Side-chain changes in a nanobody against a Pandoraea AlpA family protein

The target, an AlpA family phage regulatory protein from Pandoraea (possibly one domain of it): MSYSTSRGVRPPQLPTPTLCHAPGAGGASSDSCPPVIDPILLLPEVLTIVRIGRTTLYKMIKEGTFPAPLHLSSRIRGWRMSSVKAFLDSLESAA

The starting nanobody: EVQLVESGGGVVQPGGSLRLSCVASRISYRLPMVAWYRQTPGNQRDWLATIFTADVTNYADSVKGRFTVSRDNAKNTVYLQMNSLRPEDTALYYCRDNVRGYWGQGTLVTVSS

Predicted structure:
Amino acid sequence: MSYSTSRGVRPPQLPTPTLCHAPGAGGASSDSCPPVIDPILLLPEVLTIVRIGRTTLYKMIKEGTFPAPLHLSSRIRGWRMSSVKAFLDSLESAA
Amino acid sequence: EVQLVESGGGVVQPGGSLRLSCVASRISYRLPMVAWYRQTPGNQRDWLATIFTADVTNYADSVKGRFTVSRDNAKNTVYLQMNSLRPEDTALYYCRDNVRGYWGQGTLVTVSS
Repeated sequence: MSYSTSRGVRPPQLPTPTLCHAPGAGGASSDSCPPVIDPILLLPEVLTIVRIGRTTLYKMIKEGTFPAPLHLSSRIRGWRMSSVKAFLDSLESAA
Repeated sequence: EVQLVESGGGVVQPGGSLRLSCVASRISYRLPMVAWYRQTPGNQRDWLATIFTADVTNYADSVKGRFTVSRDNAKNTVYLQMNSLRPEDTALYYCRDNVRGYWGQGTLVTVSS
């Protein structure tokens, strides 16, 4: 059995990047489709999103002000995107 | 200025259960991030549990599995359900608005026979 390379190239179909998108004007719903996957964010991504330093983030976790991480391994911490979103939404709703 | 009001404290026997409530003094005041703490005399306040929007919750290891924080948005009330209470859970319990930094007055929980 021989391996052969396919000739012809077609452009790859790009996936739609949005799990959910905001509805049009007049609606208060932010969930136009149910999320299928709740991705894990790693520490650098979380720090970028919340715009705070690592030391401050871990202080907030200990004080109960930020969601605790999931332990993906003995050395790797991650957060569900929904947990980070809940934190940000909590700040926004208090305004 | 808004005040948080805790209620539901009291005396309970070991192994018993108690539910604390936390409400804001103004009905229109939202509580999107509320945490529960407790304090014994001569000690600093210990964090116990936090509830965020969408009922995302977080617990200290010391109470995980025994305490449950929850919310009733219709009543604008946050609860702390405490089960399997032990004498060492005796403390003054506070809720706090962790976005704005406002504390409640505290409600006393005594676990003794």

The site combined a helix end (Ile61 to Glu63), the following loop (Gly64 to Ala68) and a helical face running from Ser82 to Ala94. Numbering is sequential along each chain, with no antibody scheme. Every residue mentioned from 61 to 94 is the target's, and all others are the nanobody's.

All structures and binding effects here are computed estimates that would need confirming by experiment. Each mutant was built on the best design so far, called the template.

Mutant 1. T57E changed a CDR2 threonine that had no steady contact with the target. Compared with the template, it was predicted to preserve affinity. Glu57 made no steady contact either, so the new charge probably had little to act on. The starting design stayed the template.

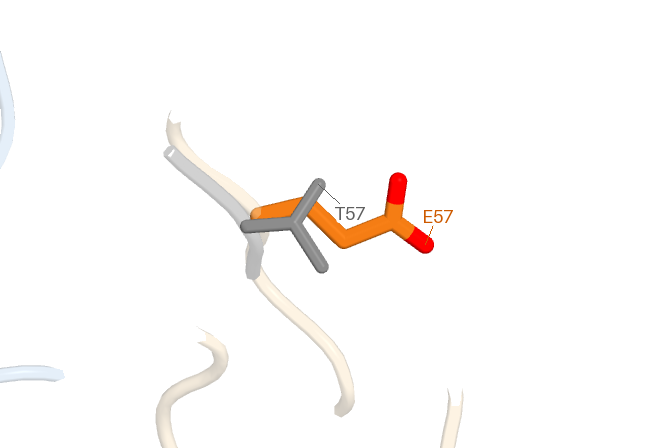
T57E, with the old side chain in gray and the new one in orange; target residues, blue in these close-ups, are too distant to appear here. The close-ups each come from a single predicted structure, whose polar contacts are dashed; the text goes by what most predictions agree on, which may be fewer bonds.

Mutant 2. P32S replaced a CDR1 proline that lay against target Ser90, Ser93 and Ala94 and hydrogen-bonded to Ser90 through its backbone. In the model, this mutant outperformed the template as a binder. Ser32 touched only Ser90, but its hydroxyl bonded to that residue's backbone. A well-placed polar group seemed to be worth more here than proline's broader packing. P32S was carried forward.

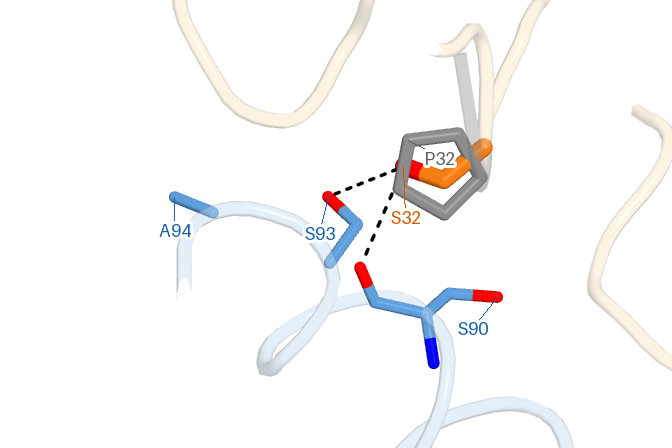
P32S beside target Ser90, Ser93 and Ala94.

Mutant 3. M33K+T53M changed CDR1 Met33, which rested on target Thr65, Phe87 and Ser90, and CDR2 Thr53, which bonded to Ser90 and the Ala86 backbone and touched Asp89. Binding was expected to be weaker than the template's. Lys33 bonded to the Thr65 backbone but lost Phe87, while Met53 touched only Ala86. Ser32 also lost its bond to the Ser90 backbone. Charge beside a hydrophobic patch, extra bulk against the helix, or both could have been responsible, and neither change was kept.

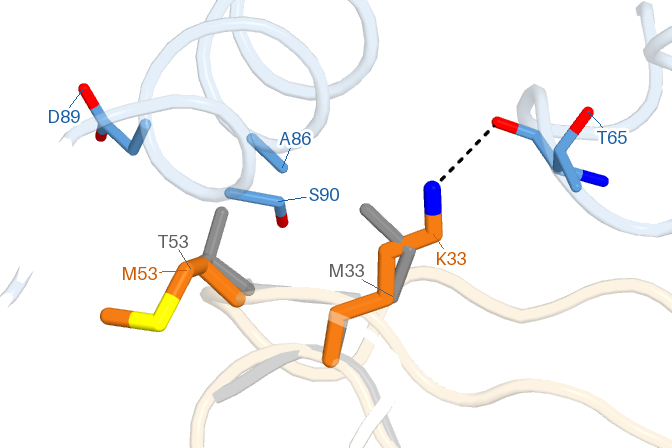
M33K+T53M near target Thr65, Ala86, Asp89 and Ser90, with the old binder laid onto the new pose.

Mutant 4. M33I changed the same methionine alone, at its seat on target Thr65, Phe87 and Ser90. It was predicted to reduce affinity sharply, and no reliable binding pose emerged. Isoleucine is also hydrophobic, but it is shorter and branches next to the backbone, so methionine's reach and flexibility may have mattered. Met33 stayed.

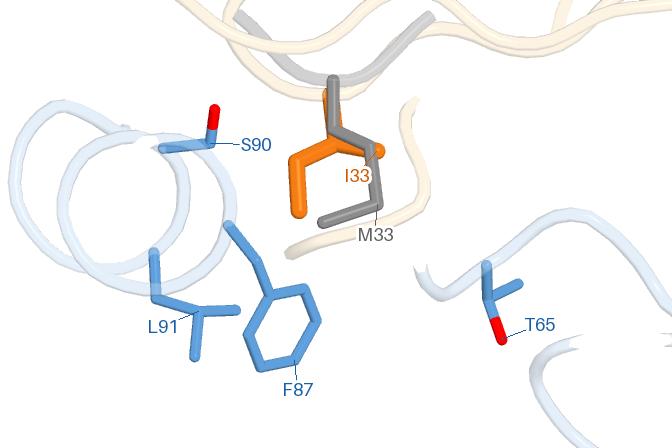
M33I with target Thr65, Phe87, Ser90 and Leu91.

Mutant 5. F52H+T53Q altered Thr53, with its bonds to the target helix, and CDR2 Phe52, which bridged loop residues Thr65, Phe66 and Pro67 and helix residues Ala86 and Phe87. The template was predicted to be the better binder by far. The mutant could not be placed with confidence. A smaller, more polar ring may have suited this largely nonpolar patch poorly, though the longer Gln53 could also have interfered. Both were dropped.

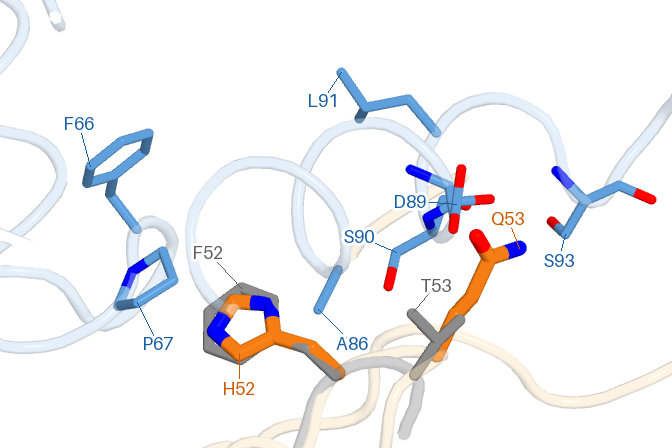
F52H+T53Q laid onto the earlier design's pose, near target Phe66, Pro67, Ala86, Asp89 and Ser90.

Mutant 6. F52V changed only the ring lying between target Pro67 and Phe87. Expected binding was far weaker than the template's, with no trustworthy pose to inspect. Valine was probably too short to span loop and helix, and Phe52 stayed.

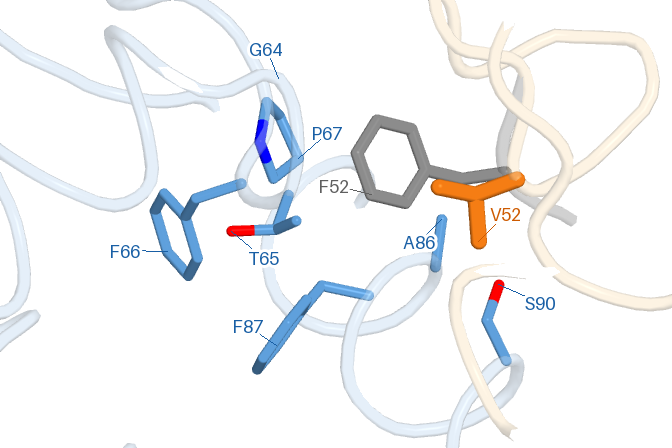
F52V laid onto the earlier design's pose, among target Thr65, Phe66, Pro67, Ala86 and Phe87.

Mutant 7. F52L+T53D replaced that bridging ring along with the threonine bonded to target Ala86 and Ser90. The pair was predicted to cut affinity severely, and the bound arrangement was again uncertain. Leucine offers less surface than phenylalanine, and Asp53 would have put a negative charge near target Asp89. Either might have hurt, and the template stood.

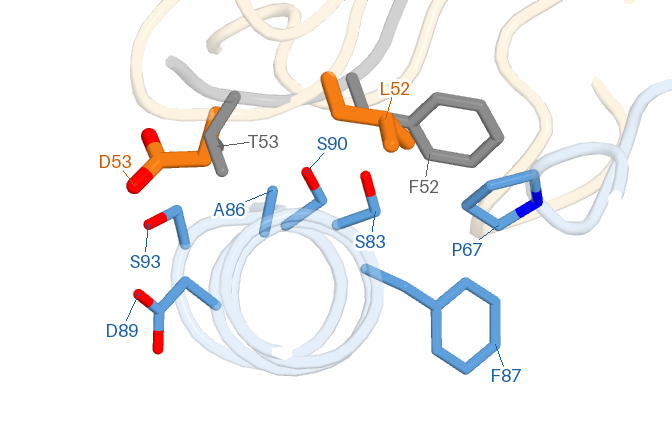
F52L+T53D near target Pro67, Ala86, Phe87, Asp89 and Ser90.

Mutant 8. F52Y+T53A again changed the ring between the target's loop and helix and the threonine against Ala86, Asp89 and Ser90. The mutant was computed to outperform the template. Tyr52 kept most of the ring's packing and bonded to the Thr65 backbone, while CDR3 Asn98 gained a bond to Thr65. Ala53 gave up the Ala86 bond but kept its backbone bond to Ser90 and still sat against the helix. Despite some lost contacts at positions 50, 56 and 58, a ring with a hydroxyl beside a small neighbor apparently fit well. Both changes entered the template, with the credit unresolved.

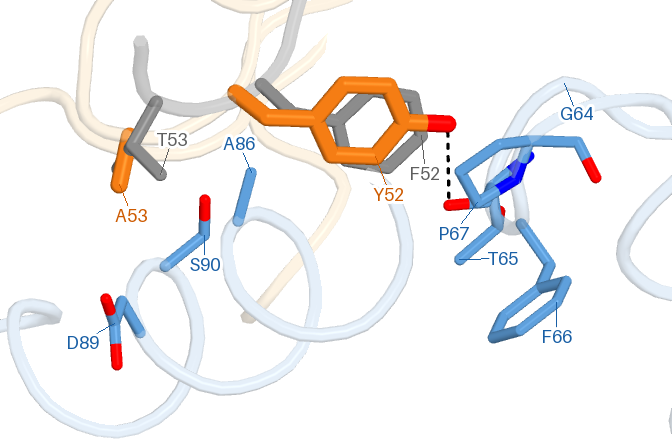
F52Y+T53A with target Thr65, Phe66, Pro67, Ala86, Asp89 and Ser90.

Mutant 9. N98Q lengthened the CDR3 side chain that hydrogen-bonded to target Thr65. Binding was expected to fall below the template's. Gln98 still made that bond, so the contacts did not explain the loss, although a longer side chain may have cost more to hold in place. Asn98 stayed.

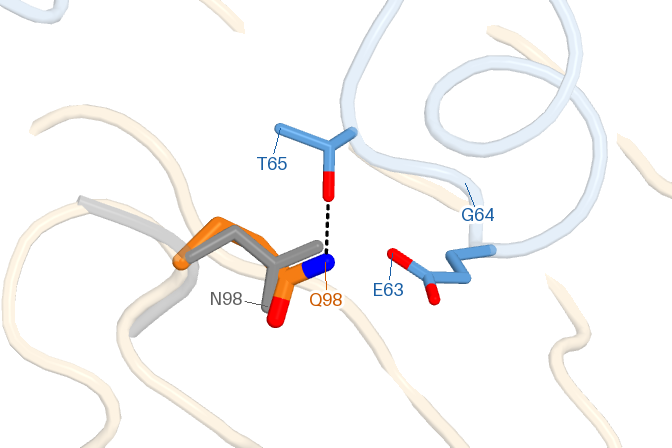
N98Q beside target Glu63, Gly64 and Thr65.

Mutant 10. S28E+S32T changed CDR1 Ser28, which had no steady target contact, and Ser32, which bonded to the target's Ser90 backbone. Affinity was predicted to hold about level. Glu28 stayed off the interface, and Thr32 kept the bond while packing against Ser90 and Ser93. Either small hydroxyl side chain seemed able to do this job. The template was unchanged.

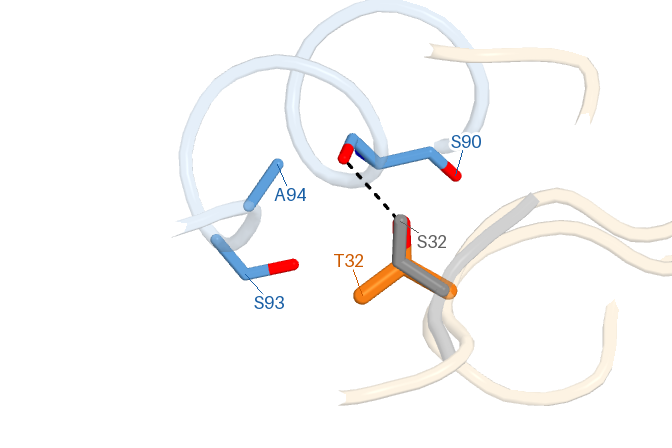
S32T with target Ser90, Ser93 and Ala94.

Mutant 11. Y29H+Y52L changed CDR1 Tyr29, which had no steady contact, and Tyr52, which bonded to the target's Thr65 backbone and packed across loop and helix. The template remained the better predicted binder. His29 made no steady contact, and Leu52 kept Pro67, Ala86 and Phe87 but lost Thr65. The bond from Asn98 to Thr65 went too, as did a contact between Met33 and target Leu91. A poorer hold on the loop was the likely cause, and the pair was discarded.

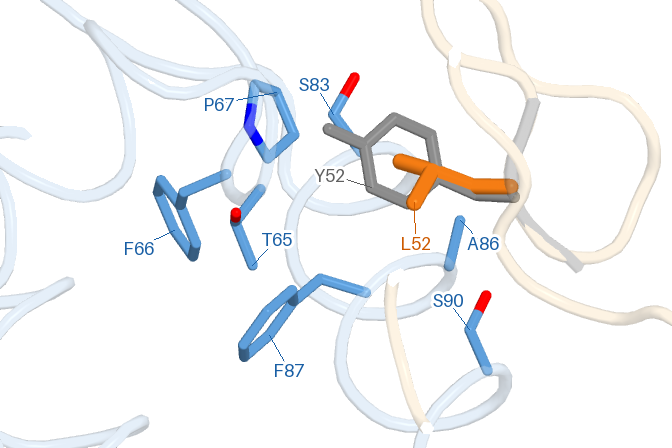
Y52L among target Thr65, Phe66, Pro67, Ala86 and Phe87.

Mutant 12. N58T+V99I changed CDR2 Asn58, which only grazed target Pro67 and Ala68, and CDR3 Val99, which lay on Leu91 and Ala94. The expectation was weaker binding than the template's. Thr58 packed against Pro67, and Ile99 reached the same partners as valine. Tyr52 moved its bond from the Thr65 backbone to that of Phe66, Ser32 gained one to Ser93, Asn98 lost its Thr65 bond, and Met33 lost Leu91. This mixed exchange gave no clear explanation, and neither change was kept.

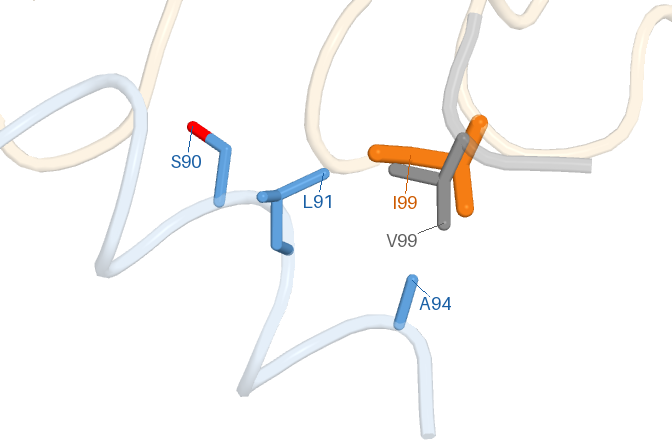
V99I with target Ser90, Leu91 and Ala94.

Mutant 13. T50Q replaced a CDR2 threonine bonded to the backbone of target Gly64. It was predicted to reduce affinity greatly, and no dependable pose was found. Glutamine can also form hydrogen bonds, but was probably too long for such a close approach to the loop. Thr50 stayed.

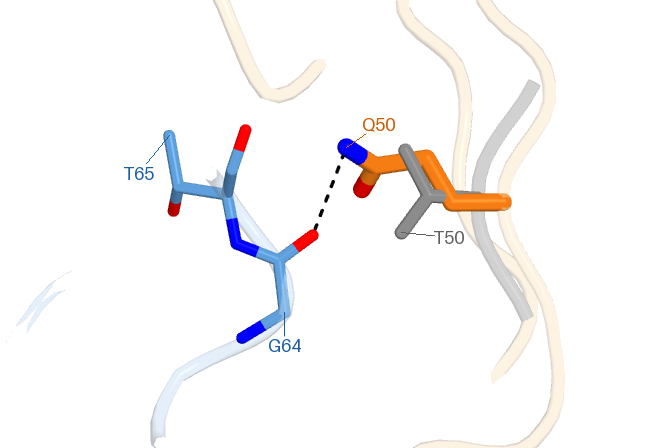
T50Q beside target Gly64 and Thr65.

Mutant 14. R30S+N58S changed CDR1 Arg30, which had no steady contact, and Asn58, which brushed target Pro67 and Ala68. The model put this mutant ahead of the template as a binder. Ser30 just reached Ser93, while Ser58 packed against Pro67 and bonded to the Ala68 backbone. Ser32 added a backbone bond to Ser90. Tyr52 shifted its bond to Phe66 and Asn98 lost its Thr65 bond, but both also happened in mutant 12, so they were unlikely to explain the gain alone. The Ala68 bond was a plausible contributor, though neither change was tested separately. Both were carried forward.

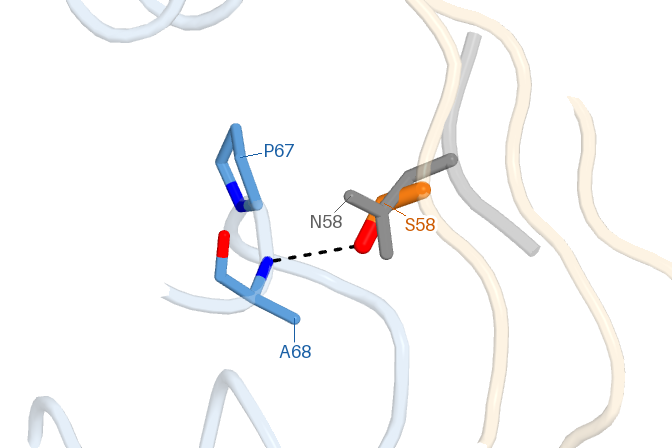
N58S with target Pro67 and Ala68.

Mutant 15. Y52M removed the ring that now bonded to the target's Phe66 backbone and touched Thr65, Phe66, Pro67, Ala86 and Phe87. Binding was expected to be weaker than the template's. Like leucine, Met52 kept Pro67, Ala86 and Phe87 but missed Thr65 and Phe66, suggesting that a ring was needed to cover the loop. Tyr52 stayed.

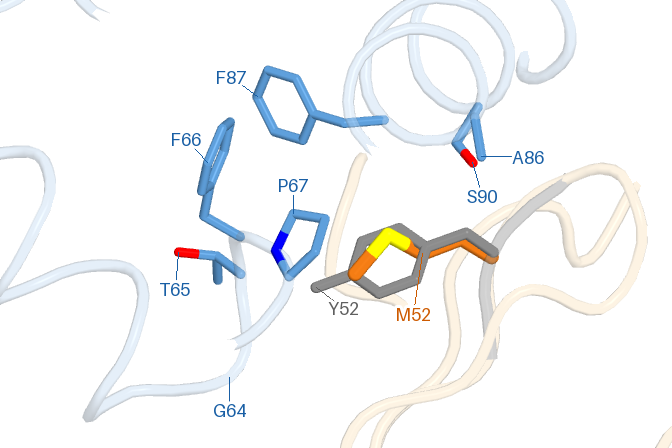
Y52M among target Thr65, Phe66, Pro67, Ala86 and Phe87.

Mutant 16. S30N+R100K changed Ser30, at the edge of target Ser93, and CDR3 Arg100, which lay against Ala94 and bonded to its backbone. The pair was predicted to leave affinity about the same. Asn30 bonded to the Ser93 backbone, while Lys100 made no steady contact. The gain and loss may have cancelled, or both edge contacts may have counted for little. The template stood.

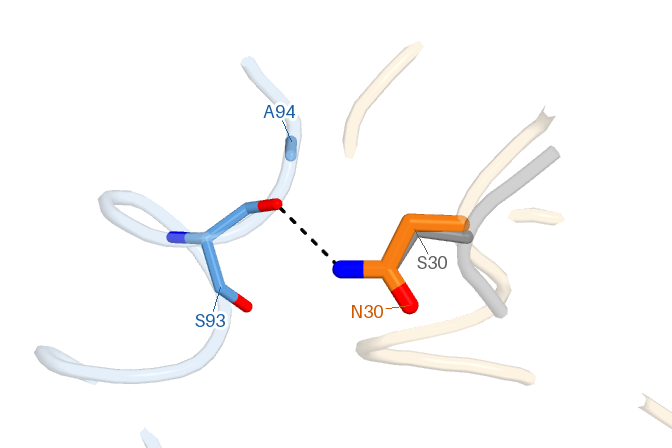
S30N near target Ser93 and Ala94.

Mutant 17. M33L+Y52W changed the methionine on target Phe87 and Ser90 and the tyrosine spanning loop and helix. The template was computed to be much the better binder. Leu33 lost Phe87, and Trp52 added contact with Gly64 but lacked the Phe66 bond. Asn98 lost its packing on Thr65 and a bond to the Gly64 backbone, and Ser32 no longer packed against Ser90. The larger ring may have displaced its neighbors, or leucine may have lacked methionine's reach. Both were dropped.

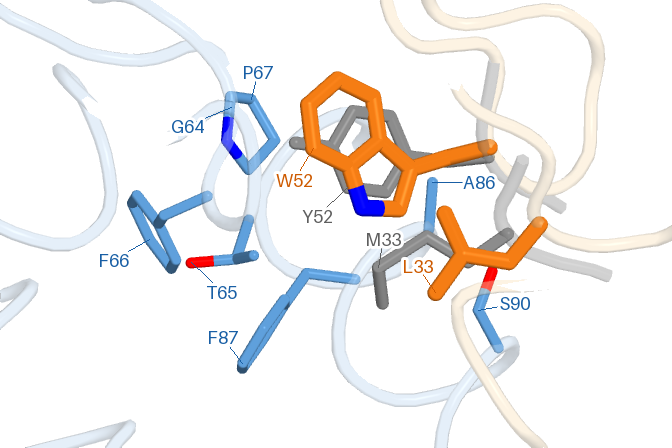
M33L+Y52W with target Gly64, Thr65, Phe66, Pro67, Ala86, Phe87 and Ser90.

The best design overall was mutant 14, carrying R30S+P32S+F52Y+T53A+N58S. It was predicted to bind far better than the starting nanobody, with a confidently modelled interface.

Its sequence: EVQLVESGGGVVQPGGSLRLSCVASRISYSLSMVAWYRQTPGNQRDWLATIYAADVTSYADSVKGRFTVSRDNAKNTVYLQMNSLRPEDTALYYCRDNVRGYWGQGTLVTVSS

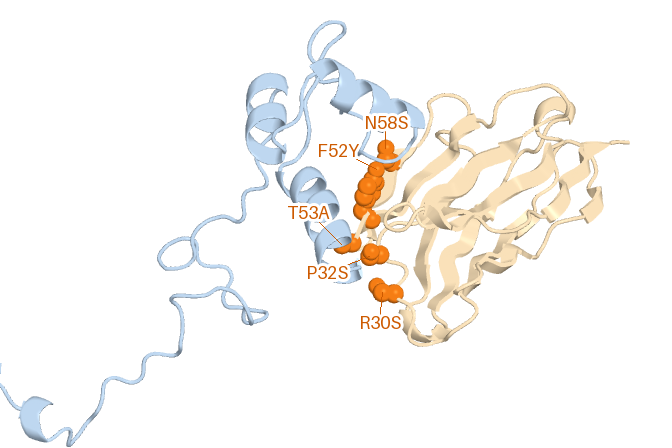
The whole final complex, with the target in pale blue, the binder in pale orange and side chains that differ from the start as orange spheres.

For this target, the predictions favored a six-membered aromatic ring at binder position 52, bridging the Thr65 to Pro67 loop and helix residues Ala86 and Phe87. Tyrosine, paired with a small Ala53 against the helix, did best. Beside it they favored a long, flexible, uncharged Met33 reaching Phe87. Around that core they favored short polar side chains able to bond to the target's backbone: Ser or Thr at 32 for Ser90, Thr50 and Asn98 for Gly64, and Ser58 for Ala68. Tyr37, Trp47 and Val56 also contacted the target but were never varied, while Val99 covered Leu91 and Ala94. Positions 28, 30, 57 and 100 looked more tolerant.

The predictions argued against aliphatic residues at 52, isoleucine at 33, and glutamine at 50 or 98. Histidine or tryptophan at 52, lysine or leucine at 33, and long or acidic residues at 53 also looked best avoided, though each was seen only alongside another change.